# Swapping side chains on a nanobody against SdhE

The nanobody covered a mostly helical surface of SdhE, an FAD assembly factor from Gammaproteobacteria. One stretch near the N-terminus offered leucines and other nonpolar side chains, along with a lysine. A second, further along the chain, mixed polar and charged residues with an isoleucine and a phenylalanine.

The target, possibly one domain of the full protein: MWINYIILLMSELLNKAKFKARRGLNELDKIFVPFVERHFKNLSEQEISELFRLFEIDDVILADIIIYRKTEYPEELKGIFIKLFEFYSEI

The starting nanobody: QVQLVESGGGLVQPGGSLRLSCAASGFTLSPYINSWVRQAPGEGFEWVSSILRRGVRIDGDSAKGRFTTSRDDAKNTLYLQMSNLQPEDTGVYYCATLQRITAGNPSASWGQGTQVTVSS

In silico complex, binder last:
Amino acid sequence: MWINYIILLMSELLNKAKFKARRGLNELDKIFVPFVERHFKNLSEQEISELFRLFEIDDVILADIIIYRKTEYPEELKGIFIKLFEFYSEI
Amino acid sequence: QVQLVESGGGLVQPGGSLRLSCAASGFTLSPYINSWVRQAPGEGFEWVSSILRRGVRIDGDSAKGRFTTSRDDAKNTLYLQMSNLQPEDTGVYYCATLQRITAGNPSASWGQGTQVTVSS
């Protein structure tokens, strides 16, 4: 029973993360979509929370942090940004 | 002992409202993912909503606009405020907490559920 519940919950959270990863800005989508698809299931509960908070940040600011490297990431989201940058350096 | 106890279910007319409670003991809710899930008679489980660390709320499609999940850290209690209830919302509502999700040994707790019946 509870194993099936964990699977359901993680599947639904993954689906929501996939939805939020699609920003409609091509350069962000190329990073966020495959990051979520490949790495979401290996994130800790802390990192999942940080990911959804990251997705609340405006696209212009996200692009400045991730793509253009003009702005520092929020310190409270350091864990997820480090994983995201590691992923981005490999693609 | 880790325990989750749901309460607040009952019989309500269509368009009505209910607030469900989920009291946790033996552990603290706030660092974990806390969820509401429901099961209608003869159907599978449907995810309703989750509240994550720092109060980030993620709602399922059925909950959007009608249900609000919240957590009272002082009382260590999860709530589901339901409004504009319809007969298709009938079912057993469970709260669950996912304590560890990384590969290897996933860990979760869940309650016994509380019945919600929406009928004329």

Residues are numbered sequentially along each chain, not by an antibody scheme. Every structure and binding outcome here was computed, and none was measured. A script chose the swaps, always in the nanobody, and each step was compared with the working design, the best one up to that point.

## Step 1: Arg54 to Gln

As far as binding the target went, Arg54 to Gln was predicted to be neutral. This CDR2 arginine had packed against the target's Arg53, putting like charges together. Glutamine removed that repulsion but only grazed the surface, and the binder's Ile33 and Leu52 lost contact with target Glu45 and Ile48, respectively. Gains and losses may have cancelled, and Arg54 stayed.

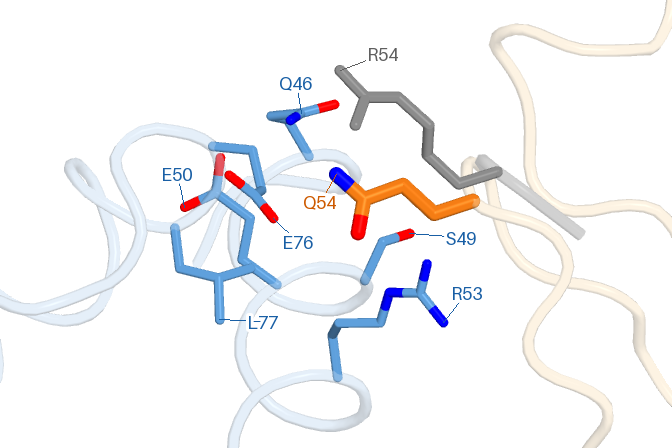
Arg54 to Gln near target Gln46, Ser49, Glu50 and Arg53, with the old side chain gray, the new one orange and target residues blue. Throughout, dashed lines are the polar contacts of just the one model drawn; the description keeps to bonds found in a majority of the models.

## Step 2: Ser50 to Asp and Arg53 to Tyr

My guess from the modelling is that Ser50 to Asp with Arg53 to Tyr weakened binding. In CDR2, Ser50 had brushed target Leu9, while the binder's Arg53 had packed on Gln46 and made a backbone hydrogen bond to Ser49. The variant could not be placed reliably and was dropped. A charge beside leucine may have been costly, though the tyrosine could also have been responsible.

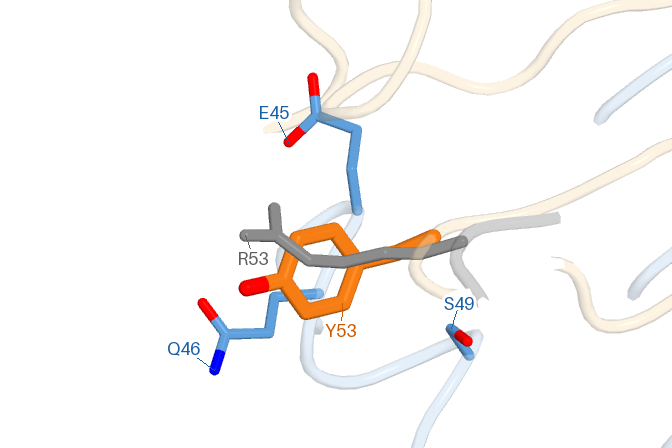
Arg53 to Tyr beside target Glu45, Gln46 and Ser49.

## Step 3: Ser35 to Ile and Gln99 to Ser

Against the working design, Ser35 to Ile with Gln99 to Ser likely lost heavily on predicted binding. Ser35 in CDR1 had lightly touched target Tyr5 and Leu9, and Gln99 in CDR3 had skimmed Glu45. No trustworthy pose emerged, and neither swap was kept. Such faint contacts explain little, although a branched isoleucine may have needed more room than serine left.

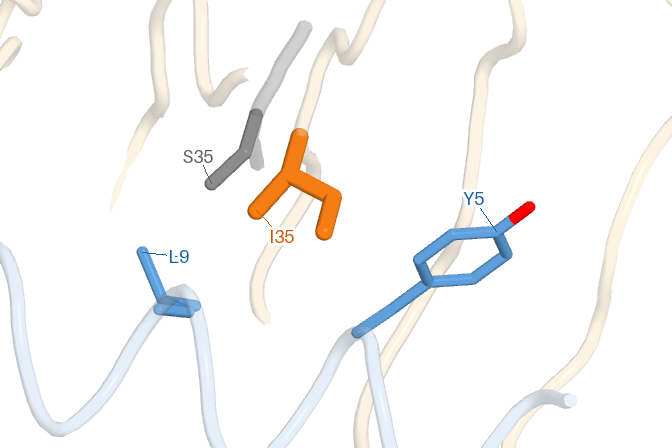
Ser35 to Ile beside target Tyr5 and Leu9.

## Step 4: Ile33 to Asp and Ile58 to Thr

With Ile33 to Asp and Ile58 to Thr, predicted binding weakened sharply. Ile33 in CDR1 had rested on target Glu45, and Ile58 in CDR2 on Leu13, Lys16 and Phe52. The discarded variant had no dependable pose. Aspartate would face a like charge, and threonine would bring a hydroxyl into a greasy patch, so either could have hurt.

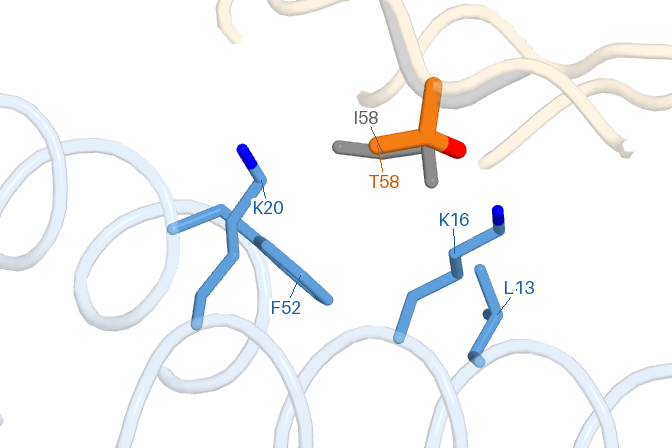
Ile58 to Thr, laid onto the earlier design's pose, with target Leu13, Lys16, Lys20 and Phe52.

## Step 5: Ile58 to Phe and Ala96 to Phe

For binding the target, Ile58 to Phe with Ala96 to Phe was computed to be strongly detrimental. Ile58 had fitted against target Leu13, Lys16 and Phe52, and Ala96 in CDR3 against Tyr5. Both replacements were nonpolar, yet the complex became uncertain, which suggests that one or both rings were too bulky. The pair was rejected.

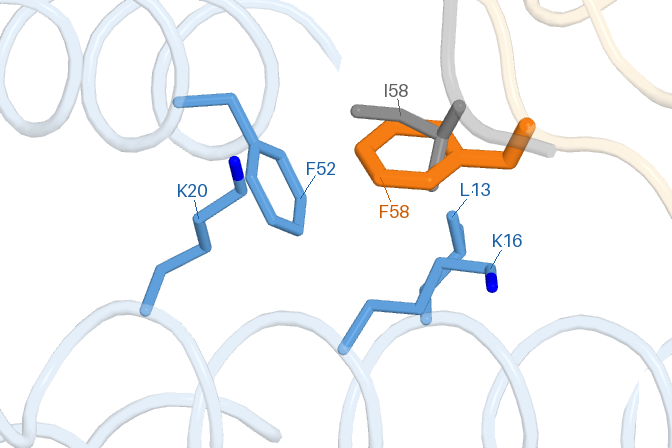
Ile58 to Phe among target Leu13, Lys16, Lys20 and Phe52.

## Step 6: Ile33 to Asn and Ile58 to Glu

My reading of the prediction is that Ile33 to Asn with Ile58 to Glu greatly weakened binding. Both isoleucines gave way to polar groups, and no convincing pose remained. Glutamate might in principle pair with target Lys16, but it would also sit by Leu13 and Phe52, where shedding water is expensive. Losing Ile33's packing on target Glu45 could have mattered too. Both isoleucines stayed.

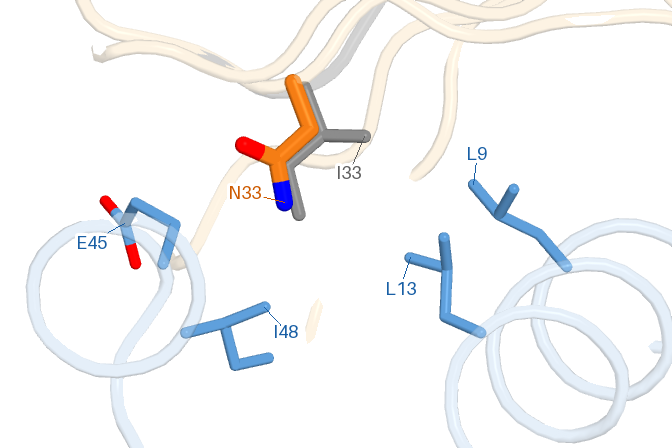
Ile33 to Asn, laid onto the earlier design's pose, with target Leu9, Leu13, Glu45 and Ile48.

## Step 7: Ile33 to Tyr and Ser35 to Gly

Compared with the working design, Ile33 to Tyr with Ser35 to Gly was expected to lose by a wide margin. The variant's placement was unreliable, and it was set aside. Tyrosine may have crowded the spot where Ile33 met target Glu45, while glycine removed the small side chain near Tyr5 and Leu9 and may have loosened the backbone.

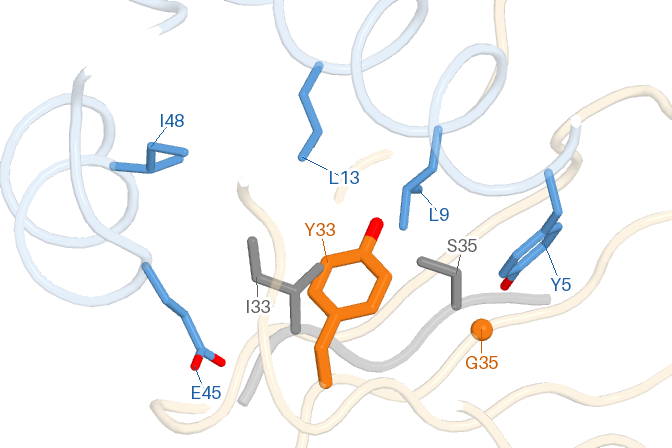
Ile33 to Tyr and Ser35 to Gly near target Tyr5, Leu9, Leu13, Glu45 and Ile48.

## Step 8: Ser50 to Thr and Leu98 to Gly

With Ser50 to Thr and Leu98 to Gly, modelled binding weakened. Leu98 in CDR3 had covered target Ile6 and Leu9, and glycine has no side chain to do that job. This seems the likelier cause, but the extra methyl at position 50, also near target Leu9, was not tested alone. The variant lacked a credible pose and went no further.

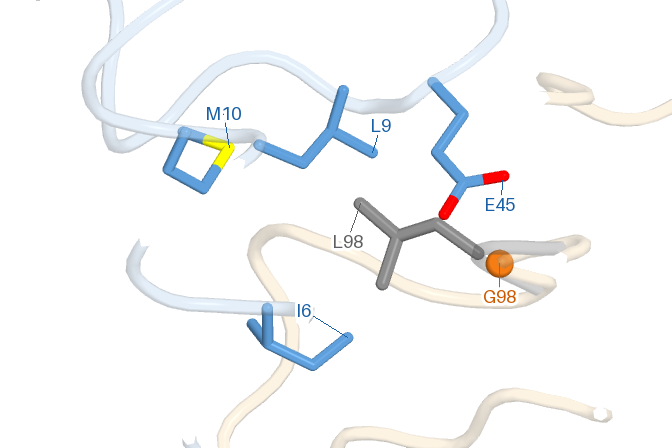
Leu98 to Gly beside target Ile6, Leu9, Met10 and Glu45.

## Step 9: Arg54 to Glu and Ile58 to His

As far as predicted binding went, Arg54 to Glu with Ile58 to His was highly detrimental. Glutamate offered an opposite charge to target Arg53, but no secure pose showed them pairing. Since the binder's Arg54 had tolerated glutamine, suspicion fell more on histidine, a polar ring replacing isoleucine against target Leu13 and Phe52. Neither swap was retained.

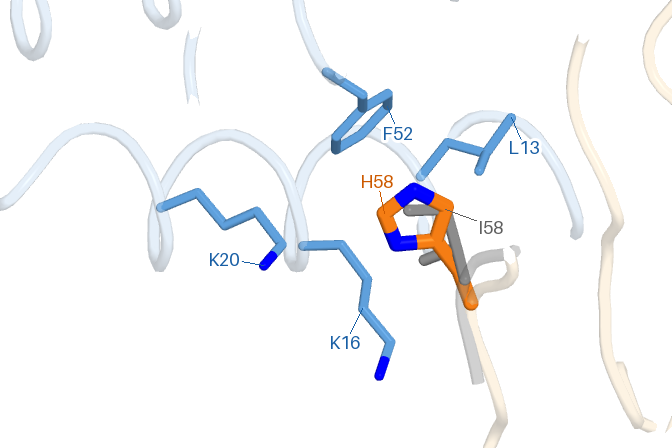
Ile58 to His among target Leu13, Lys16, Lys20 and Phe52.

## Step 10: Arg53 to Pro and Ala108 to Gly

My guess from the computed result is that Arg53 to Pro with Ala108 to Gly strengthened binding. Proline kept the backbone hydrogen bond to target Ser49 and packed on Glu45 and Ser49 as well as Gln46. In CDR3, Gly108 gave up alanine's contact with target Ile6. Elsewhere, the binder's Arg100 gained a backbone hydrogen bond to Glu45, and its Trp110 reached Trp2.

Proline may have stiffened CDR2 in a suitable shape, or glycine may have let CDR3 settle. Their effects could not be separated, and both entered the working design.

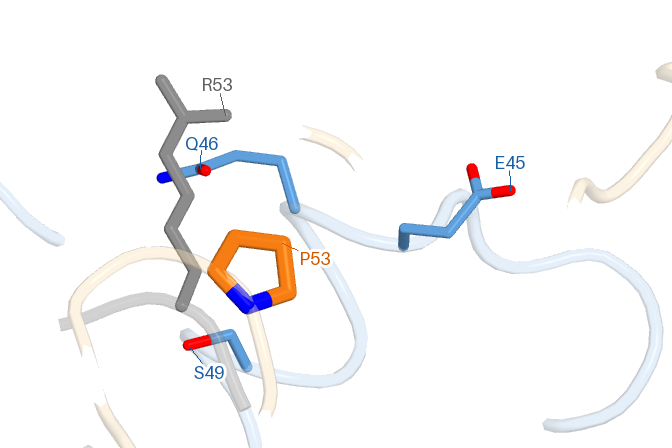
Arg53 to Pro beside target Glu45, Gln46 and Ser49.

## Step 11: Ile58 to Val

Against the working design, Ile58 to Val likely won on predicted binding. Valine packed on the same target residues, Leu13, Lys16 and Phe52, while the binder's framework Trp47 lost a contact with Leu8. The contacts alone do not explain the gain. A slightly smaller, still nonpolar side chain may have fitted more easily, consistent with the losses of variants carrying polar or bulky residues here. Val58 was carried forward.

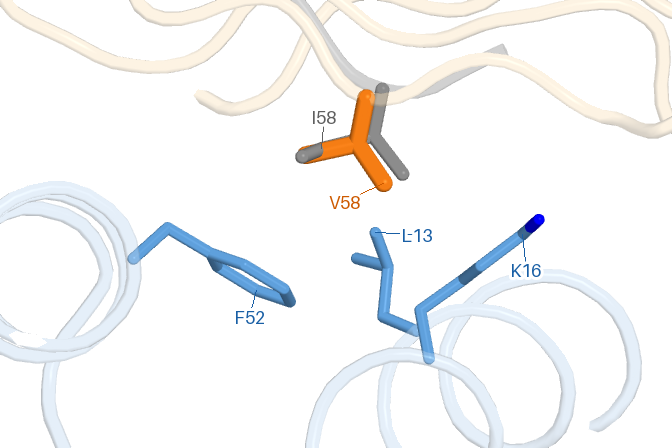
Ile58 to Val against target Leu13, Lys16 and Phe52.

## Step 12: Ser107 to Glu

With Ser107 to Glu, predicted binding held steady. This CDR3 serine had only brushed target Ile6, and glutamate brushed Trp2 and Ile6. The position probably lay far enough out for a charge to remain in water. The working design was unchanged.

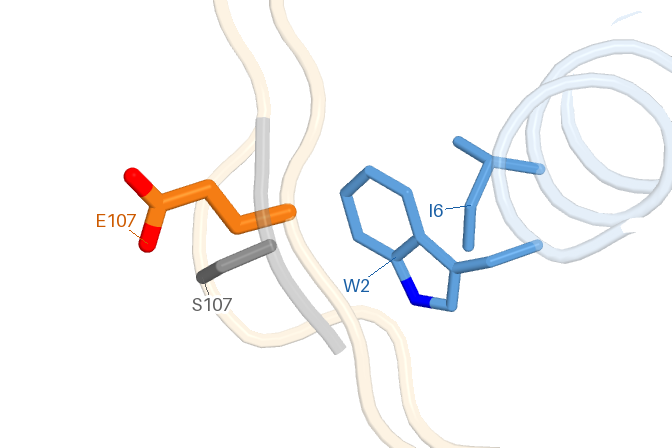
Ser107 to Glu near target Trp2 and Ile6.

## Step 13: Gln99 to Arg and Pro106 to Leu

For binding the target, Gln99 to Arg with Pro106 to Leu was modelled as neutral. Arg99 skimmed target Glu45 as glutamine had, while Leu106 in CDR3 kept proline's contact with Ile6 and added Met10. The binder's Arg100 gained packing on Asn42 and hydrogen bonds to the backbones of Lys41 and Leu43, but its Ile101 stopped packing on Met10 and Glu45. The loop seemed to have traded contacts, and the pair was not adopted.

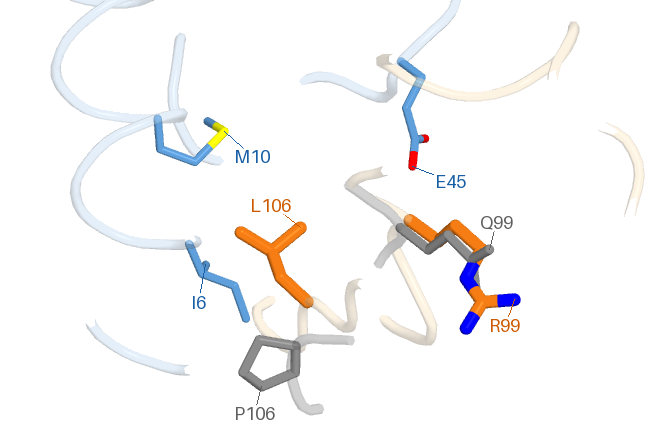
Pro106 to Leu and Gln99 to Arg near target Ile6, Met10 and Glu45.

## Step 14: Leu52 to Arg and Asp59 to Thr

I take the prediction to mean that Leu52 to Arg with Asp59 to Thr severely weakened binding. In CDR2, Leu52 had nestled against target Ile48, Ser49 and Phe52, and Asp59 had made a backbone hydrogen bond to Lys16. The variant had no reliable pose and was dropped. Arginine would push a long, charged chain into a largely nonpolar site, though losing an acid near target Lys16 may have contributed.

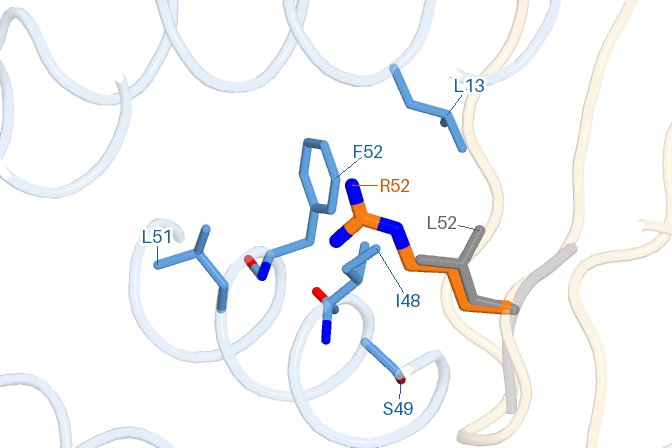
Leu52 to Arg, laid onto the earlier design's pose, with target Leu13, Ile48, Ser49, Leu51 and Phe52.

## Step 15: Pro31 to Ala

Beside the working design, Pro31 to Ala was expected to lose on binding. Both residues made only glancing contact with target Glu45, so the interface gives no clear reason. Proline may have held CDR1 in shape, and it was kept.

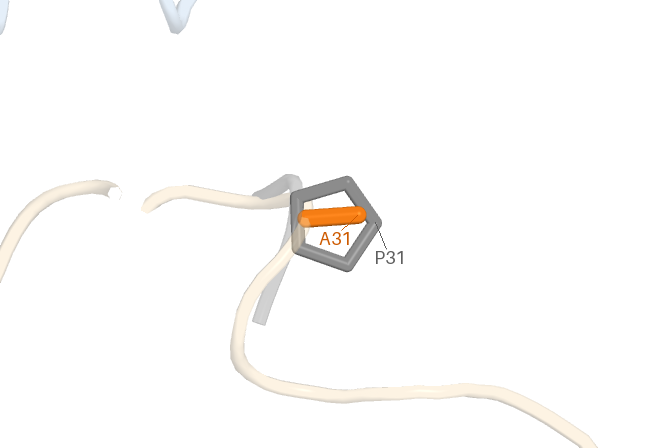
Pro31 to Ala, with no target residue close enough to be drawn.

## Step 16: Arg54 to Tyr

With Arg54 to Tyr, computed binding weakened. In this working design, the arginine still sat near target Arg53 but also hydrogen-bonded to the backbone of Glu76. Tyrosine lost that bond and merely grazed Gln46, Ser49 and Arg53, although the binder's Trp47 regained Leu8. Since glutamine had tied earlier, the site may suit a flexible polar chain better than a rigid ring. Arg54 remained.

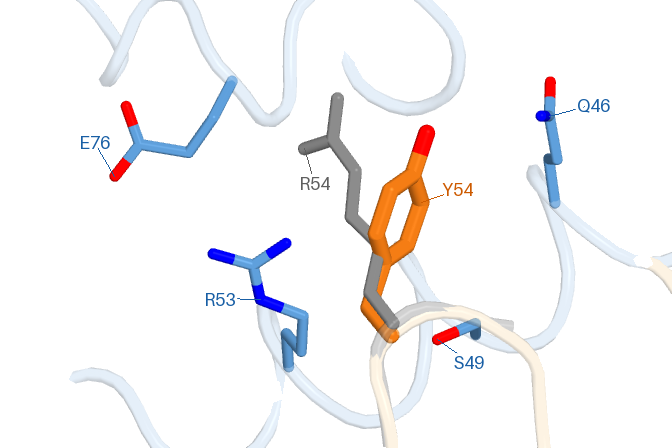
Arg54 to Tyr near target Gln46, Ser49, Arg53 and Glu76.

## Step 17: Gln99 to Arg

As far as binding the target went, Gln99 to Arg alone was predicted to be neutral. Despite its opposite charge, arginine formed no salt bridge with target Glu45 and touched it as faintly as glutamine had. The working design stayed as it was.

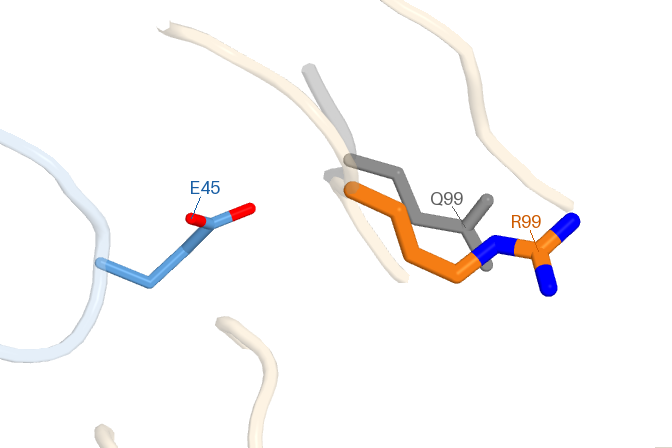
Gln99 to Arg near target Glu45.

## Step 18: Gln99 to Arg and Ser107 to Glu

My guess from the modelling is that Gln99 to Arg with Ser107 to Glu strengthened binding. Arg99 still only skimmed target Glu45, and Glu107 had no steady target contact. However, the binder's Ile101 gained a backbone hydrogen bond to Glu45, while its Pro106 left Ile6. Each swap had tied alone, so the gain appeared to need both, perhaps because their opposite charges reshaped CDR3. Both were kept.

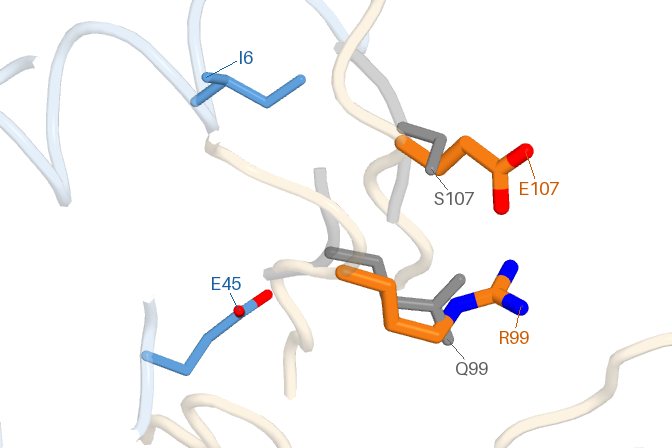
Ser107 to Glu and Gln99 to Arg, with target Ile6 and Glu45.

## The resulting design

The best design combined Arg53 to Pro, Ile58 to Val, Gln99 to Arg, Ser107 to Glu and Ala108 to Gly. It had a confidently modelled interface and was predicted to bind far better than the start.

Its sequence: QVQLVESGGGLVQPGGSLRLSCAASGFTLSPYINSWVRQAPGEGFEWVSSILPRGVRVDGDSAKGRFTTSRDDAKNTLYLQMSNLQPEDTGVYYCATLRRITAGNPEGSWGQGTQVTVSS

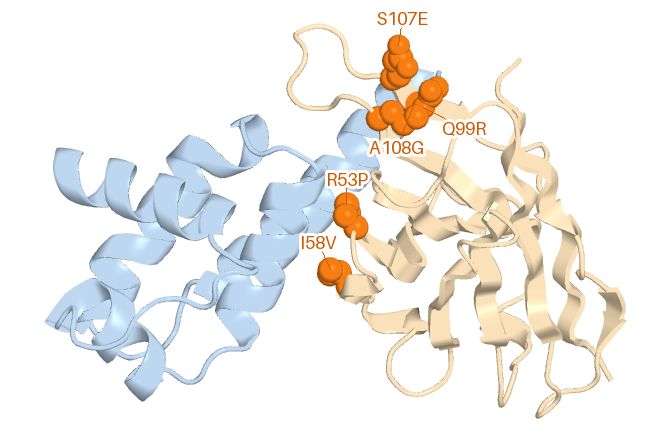
The final complex, with the target pale blue, the binder pale orange and the side chains that differ from the start as orange spheres.

## What SdhE wants from a binder

The predictions favored a core of aliphatic side chains: binder Leu52 against target Ile48 and Phe52, Val58 against Leu13 and Phe52, Ile33 against Leu13 and Glu45, and Leu98 against Ile6, Leu9 and Met10. Framework Trp47 and Trp110, never varied, added aromatic packing on target Leu9 and Tyr5, respectively.

Around this core, the favored design made backbone hydrogen bonds from Pro53 to target Ser49, from Arg100 and Ile101 to Glu45, and from Asp59 to Lys16, which also formed a salt bridge with the binder's Asp61. The predictions also preferred proline at binder position 31, arginine or glutamine at 54, and Arg99 together with Glu107.

They disfavored variants with polar, charged or bulky replacements at binder positions 33, 52 and 58, glycine at 98, a ring at 96, or a departure from serine at 35 or 50. Those warnings all came from paired swaps, so individual blame remains uncertain. The clearest isolated gain in predicted binding came from trimming position 58 while keeping it nonpolar.